A tryptophan on a strand stands out among the helices and loops that form this site on the target, chromosome partitioning protein ParB. Facing the site is an 81-residue minibinder.

Target sequence: MKRKFCSLVLFVVAFSASADISGRIVRVLDGDTVEILEPGDRLTRVRLAGIDAPEKSQPFGQRSRQELSSMVAQRPVTVTGSETDRYGRLLGTLWLGMTDMNAEQIRKGLAWAYRYHGKPVRPDYAVLEAEARSQSAGLWSEPGQTEPWRWRSLHQNEQKTDKN

Starting binder sequence: MPPRPDLSPEAWRLLVAFLGGAPGPPATPEEQRRFLSTNYGSLRDPRGRRRRRRTLRQVEALAAAGDEDAAEFLRFLDAVE

In silico complex, binder last:
């Protein structure tokens, strides 16, 4: 009996956001992938949903990773989202307190808004990317950036085992 | 005399992104009203609009592609002037 009576028990709702995971950032693998340590010593690899950061070998890739690390390394976080990709990564939004860290990567020009068949998965992230471009933030301070999906296509023999 | 539409959560996220802010948790109508009261002048400023031409084109492209929240946000922007 339940979804309908989110009435006054709605104040319970904030507490039961399903699939939320809490833990501490123990590794930042690249600009859109982190590893968290949950209570009980479970390690979970998280792919930041809705964004696509430069690959490790791509220009700006190390900067994107370093900036994310400087913001979140060793800090307690919450991840919302319940889907797991075929490689075992949790697809989610990384929250540092009330801050959407997926969006911060976009706002600082450290990642692209992810598009599926040309359509942004998160329209708000696409708008934020446009604003980051107008501010010449990060990636957008220099012309000629190659999108990560195009970079992967051009270099797939070099990155196929880490592409996830 | 700013208009006070009750933006959908998605349209609200577009407004925050349009102003260069990272989206947070869904805002209550009261939080939206306070945010708009604080930022209404900035939204009406012609210099801000010129500076955000690329951002506005992105919202327009979303609306043209059928995004109803982008269309709602564009109507809100028109009402702000």
């Amino acid at each position: 009996m339940k979804r309908k009576f989110c009435s006054l028990v709605l104040f319970v709702v904030a507490f039961s956001a399903s699939a939320d995971i809490s833990g501490r950032i123990v590794r930042v693998l690249d600009g859109d992938t982190v590893e968290i340590l949950e209570p009980g010593d479970r390690l979970t690899r998280v792919r930041l949903a809705g964004i696509d950061a430069p690959e490790k070998s791509q220009p700006f890739g190390q900067r994107s990773r370093q900036e994310l690390s400087s913001m979140v390394a060793q800090r307690p976080v919450t991840v919302t989202g319940s889907e797991t990709d075929r490689y075992g990564r949790l697809l989610g939004t990384l929250w540092l307190g009330m801050t959407d860290m997926n969006a911060e990567q976009i706002r600082k020009g450290l990642a692209w808004a992810y598009r599926y068949h040309g359509k942004p998965v998160r329209p708000d992230y696409a708008v934020l990317e446009a604003e980051a471009r107008s501010q010449s933030a990060g990636l957008w301070s220099e012309p000629g950036q190659t999108e990560p999906w195009r970079w992967r296509s051009l270099h797939q023999n070099e990155q196929k085992t880490d592409k996830n | 005399m700013p208009p006070r539409p009750d933006l959908s959560p998605e349209a609200w996220r577009l407004l925050v992104a349009f102003l260069g802010g990272a989206p947070g948790p869904p805002a209550t109508p009261e939080e939206q009203r306070r945010f708009l009261s604080t930022n209404y002048g900035s939204l009406r400023d012609p210099r801000g609009r010129r500076r955000r031409r690329r951002t506005l084109r992105q919202v327009e492209a979303l609306a043209a592609a059928g995004d109803e929240d982008a269309a709602e946000f564009l109507r809100f922007l028109d009402a702000v002037e």

All structures and outcomes here are computed rather than measured, with each effect judged by comparing predicted interfaces.

At the start, the binder's first helix lies against target P123, D124, V127 and L128. A binder loop reaches target W95, M98 and A103, and the third helix runs along the target from P120 to R133. Each design is made from and compared with the best so far, called the reference, which is initially the starting binder.

The first mutation is Q58V, in the third helix, where the glutamine hydrogen bonds to target R115 and rests against A126, V127 and A130. It is predicted to improve binding and enters the reference. Valine gives up the hydrogen bond but still touches target V127 and A130, suggesting that a compact hydrocarbon suits this nonpolar patch better than a flexible amide.

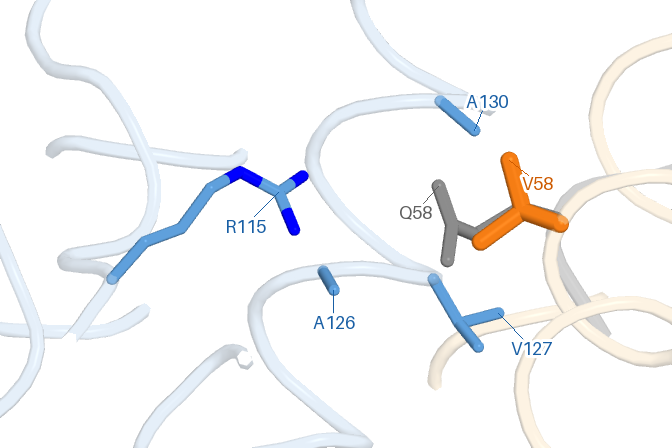
Q58V, with the old side chain in gray, the new one in orange, and target R115, A126, V127 and A130 in blue. These views use one predicted model apiece and draw its polar contacts as dashes; a bond that most other predictions lack is treated as absent in the text.

G20Y replaces a loop glycine that only grazes target R107, L128 and E131. The design ranks lower. Tyrosine finds no stable partner and the binder shifts, gaining some packing but losing the salt bridge from its R52 and a hydrogen bond from its T55, both to target E131. The loop may need glycine's small size or backbone freedom.

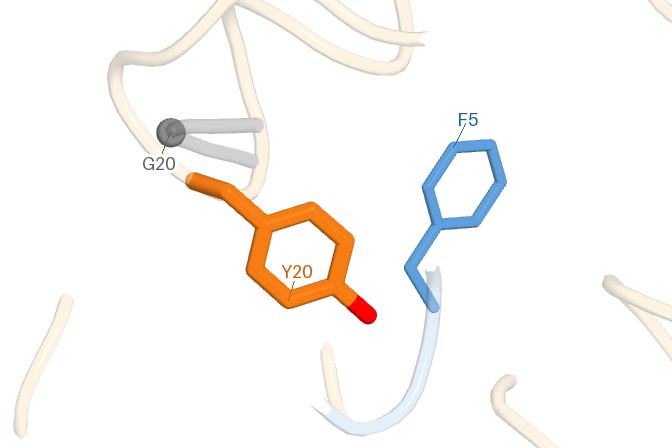
G20Y, with the old binder superimposed on the new pose and target F5 drawn.

In the third helix, R51L changes an arginine in faint contact with target S134 and Q135. This is a far poorer predicted binder. It cannot be placed reliably on the target, and the arginine's light contacts do not explain so large an effect.

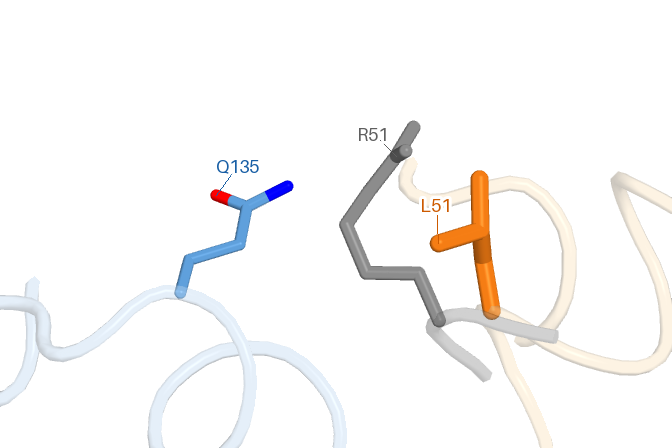
R51L, shown with target Q135.

L14E alters a first-helix leucine that sits against target P123, D124 and V127. The predicted effect is strongly negative, and no dependable pose emerges. Glutamate probably costs twice, removing hydrophobic packing and bringing a negative charge beside target D124.

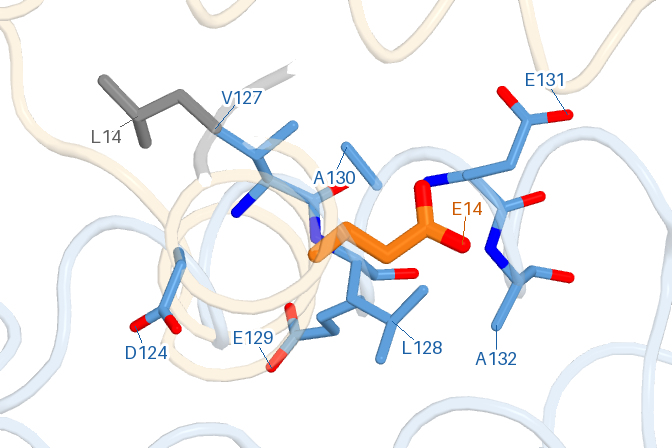
L14E, overlaid on the earlier design's pose, with target residues including D124, V127 and L128.

Next comes G24K, at a loop glycine that brushes target W95 and M98. Predicted binding is essentially unchanged, so the reference keeps glycine. Lysine lies against both residues and forms a backbone hydrogen bond with M98, while binder A22 gains contacts with target D100 and E104. However, binder P25 leaves target M98 and binder T55 loses a hydrogen bond to target E131, so gains and losses may cancel.

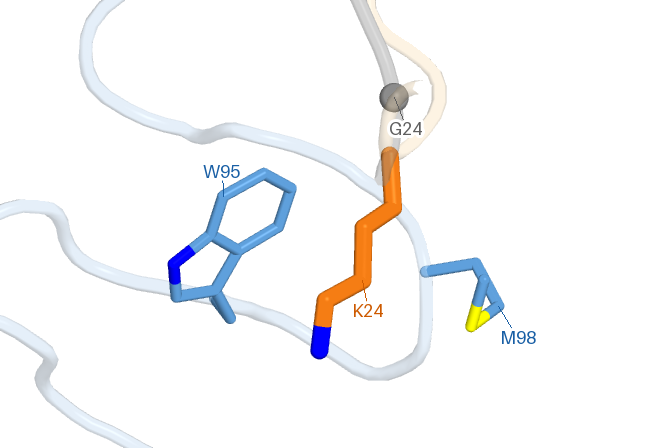
G24K, shown with target W95 and M98.

G20E returns to the glycine lying close to target R107, L128 and E131. The design is expected to be a much weaker binder, and its placement is uncertain. As with tyrosine, the loop may not accommodate a side chain here, and repulsion from target E131 could add to the cost.

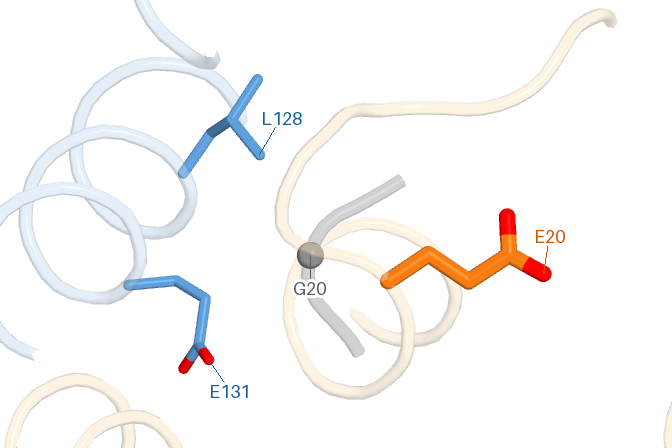
G20E, overlaid on the earlier design's pose, with target L128 and E131.

L62E replaces the third-helix leucine that leans on target P120 and P123. It ranks far lower, with no trustworthy pose. Proline rings offer a nonpolar surface and no hydrogen bond donor, so a carboxylate would presumably shed water against them without compensation.

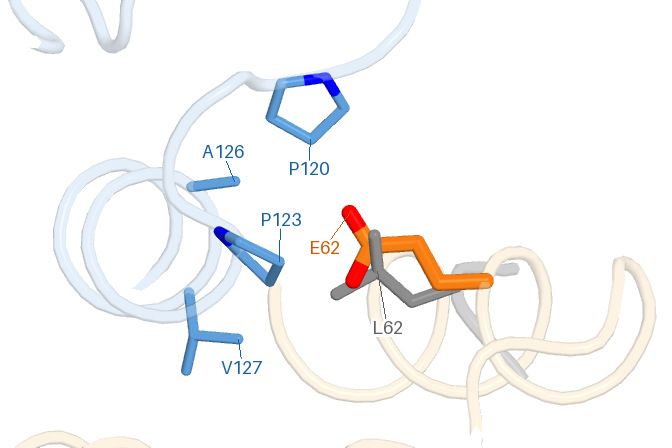
L62E, overlaid on the earlier design's pose, with target P120, P123, A126 and V127.

R13Y changes a first-helix arginine that forms a salt bridge with target D124 while lying near the like charge of target R122. The mutation is predicted to impair binding. Tyrosine touches both residues but cannot form the bridge, and contacts elsewhere rearrange. The charge pair seems to be worth more than relief from the nearby repulsion.

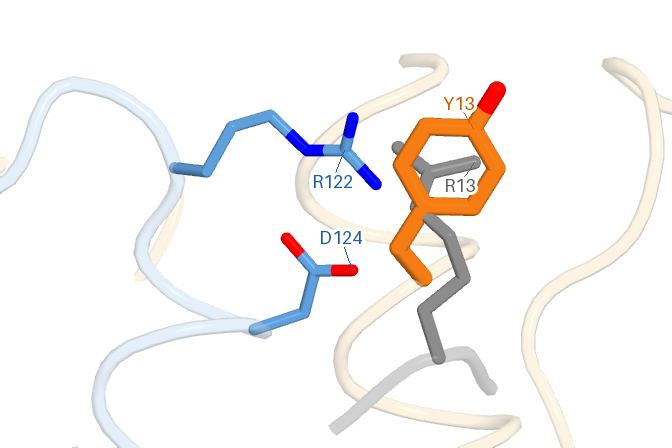
R13Y, shown with target R122 and D124.

A22S+A65E changes a loop alanine that skims target A103, E104, R107 and L128, together with a third-helix alanine that has no consistent target contact. The design ranks higher, and both mutations are carried forward. Binder S22 hydrogen bonds to target E104, E65 just reaches target K119, and L14 loses its contact with target V127. Either the hydrogen bond or charge attraction could help, but neither mutation is tested alone.

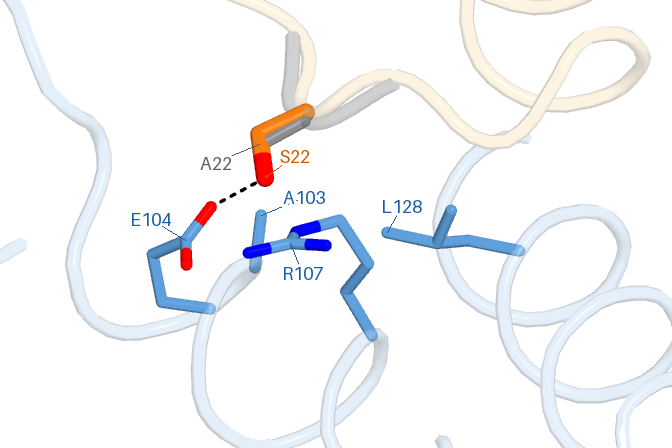
A22S, shown with target A103, E104, R107 and L128.

G20L+R51P alters the glycine near target R107, L128 and E131 and an arginine that, in the current reference, forms a salt bridge with target E131. The pair is predicted to impair binding severely, leaving the pose unresolved. Proline removes the charge and may disrupt the helix, while leucine may crowd the loop. Their contributions cannot be separated, although both positions were already sensitive to single mutations.

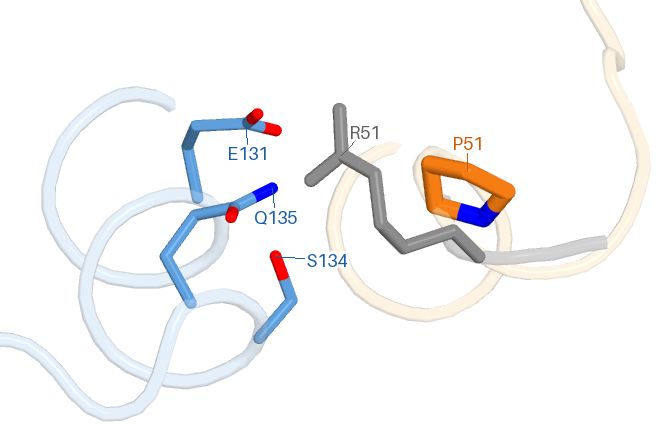
R51P, shown with target E131, S134 and Q135.

S22R replaces the loop serine that hydrogen bonds to target E104. The result is a poorer predicted binder, so serine stays. Arginine does form a salt bridge with E104, but it also presses against target R107. Repulsion or bulk may outweigh the gain, which is a reason to look at all the neighbours of a new charge.

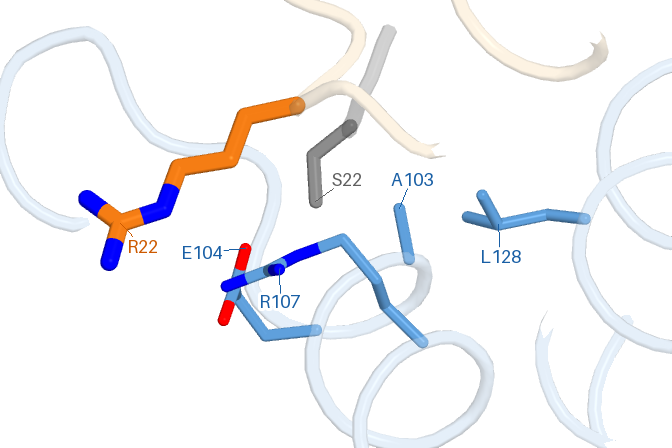
S22R, shown with target A103, E104, R107 and L128.

In the first helix, A17L changes an alanine resting on target D124, V127 and L128. The predicted effect is strongly positive, and this design becomes the reference. Leucine meets the same residues and probably fills the space over them more fully. The pose also shifts: binder R54 gains packing against target A130 and S134 and a hydrogen bond to S134, while binder S22 and R52 lose their polar links to target E104 and E131, respectively. Some of the benefit may come from this reseating.

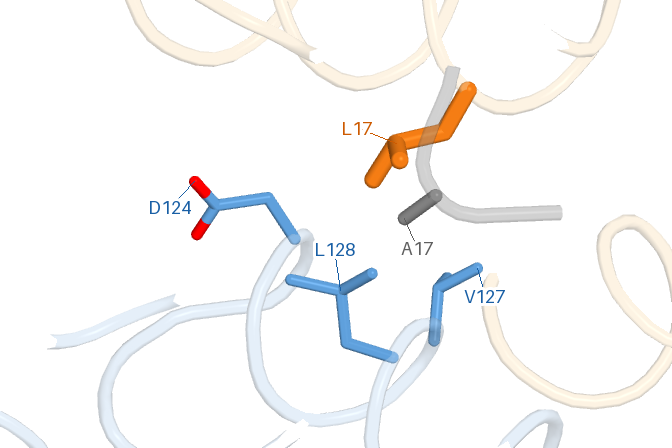
A17L, shown with target D124, V127 and L128.

D67F replaces a loop aspartate that lies against target P123. The design ranks far lower. Phenylalanine touches both target P120 and P123, while binder R54 loses its packing on target A130. These modest changes do not account for the size of the drop.

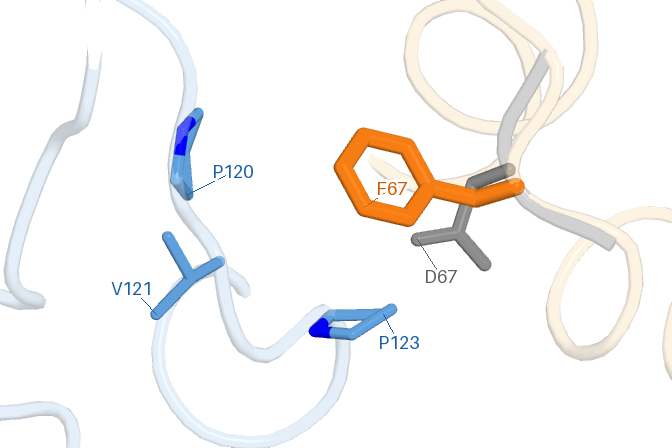
D67F, shown with target P120, V121 and P123.

R13G removes the first-helix arginine, which now forms salt bridges with target D100 as well as D124. This design is expected to be a weaker binder. Glycine hardly reaches D124, and binder E65 parts from target K119. Since both a large and a tiny neutral replacement fall short here, the missing positive charge is the likely common cause.

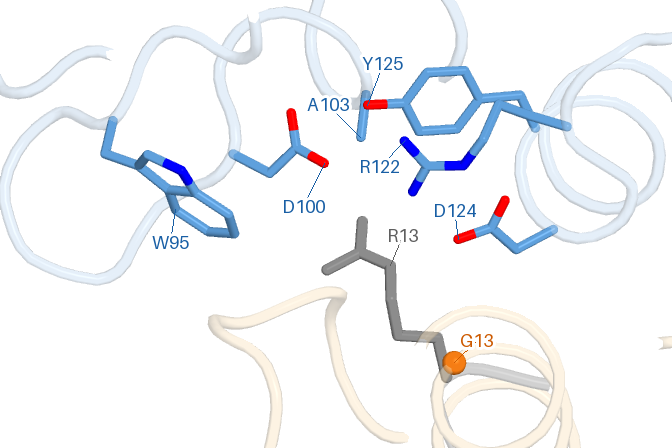
R13G, shown with target residues including D100, R122 and D124.

R54S shortens a third-helix arginine that lies along target A130, E131 and S134 and hydrogen bonds to S134. It is predicted to impair binding greatly. Serine makes no lasting contact with the target, and binder E65 again loses target K119. Being polar is apparently not enough without the length to reach the target helix.

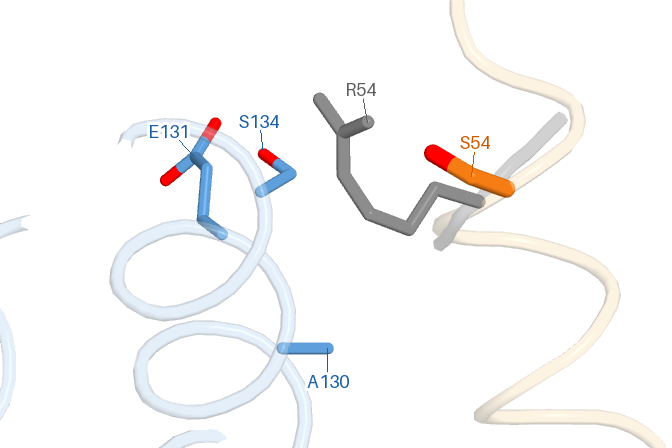
R54S, shown with target A130, E131 and S134.

G24F revisits the loop glycine in light contact with target W95 and M98. The predicted effect is negative. The ring only grazes W95, so it may cost loop flexibility without the compensating contacts that lysine made.

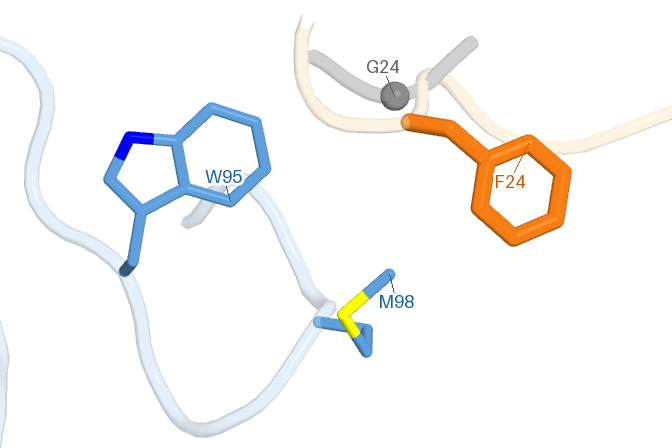
G24F, shown with target W95 and M98.

The best design overall is Q58V+A22S+A65E+A17L, which ranks far above the start and has a confidently predicted interface.

Final binder sequence: MPPRPDLSPEAWRLLVLFLGGSPGPPATPEEQRRFLSTNYGSLRDPRGRRRRRRTLRVVEALAAEGDEDAAEFLRFLDAVE

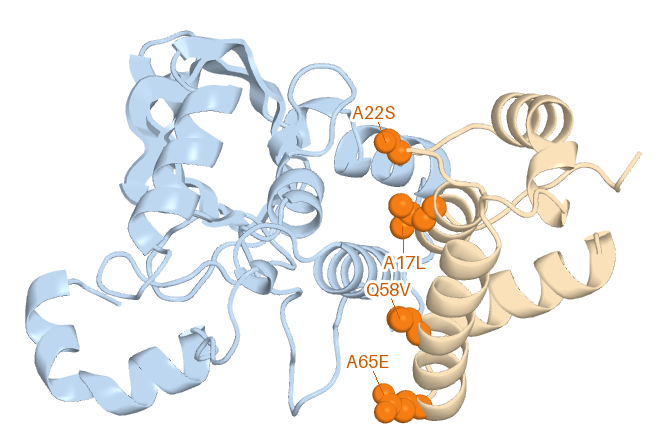
The whole final complex, with the target in pale blue, the binder in pale orange and the side chains that differ from the start as orange spheres.

Against this target, the predictions favor an aliphatic centre supplied by the binder's first and third helices. Binder L14 covers target P123 and D124, L17 covers target D124, V127 and L128, V58 meets target A126 and V127, and L62 rests on target P120 and P123. Leucine is preferred to alanine at binder position 17, and valine to glutamine at 58. Binder T55 on target V127 and binder P25 on target W95 and M98 extend the packing, although neither is tested by mutation.

Around that centre, the predictions favor long, charged side chains: binder R13 to pair with target D100 and D124, and binder R54 to reach target A130, E131 and S134. Binder S22 and E65 are supported only as a pair, and the serine's hydrogen bond is absent from the final pose. Keeping binder G20, R51 and D67 is also favored, although their contacts say little about why.

The changes to avoid on the binder, by the same predictions, are glutamate at 14 or 62, loss of the charge at 13, a short side chain at 54, arginine at 22, phenylalanine at 24 or 67, and added bulk or charge at 20.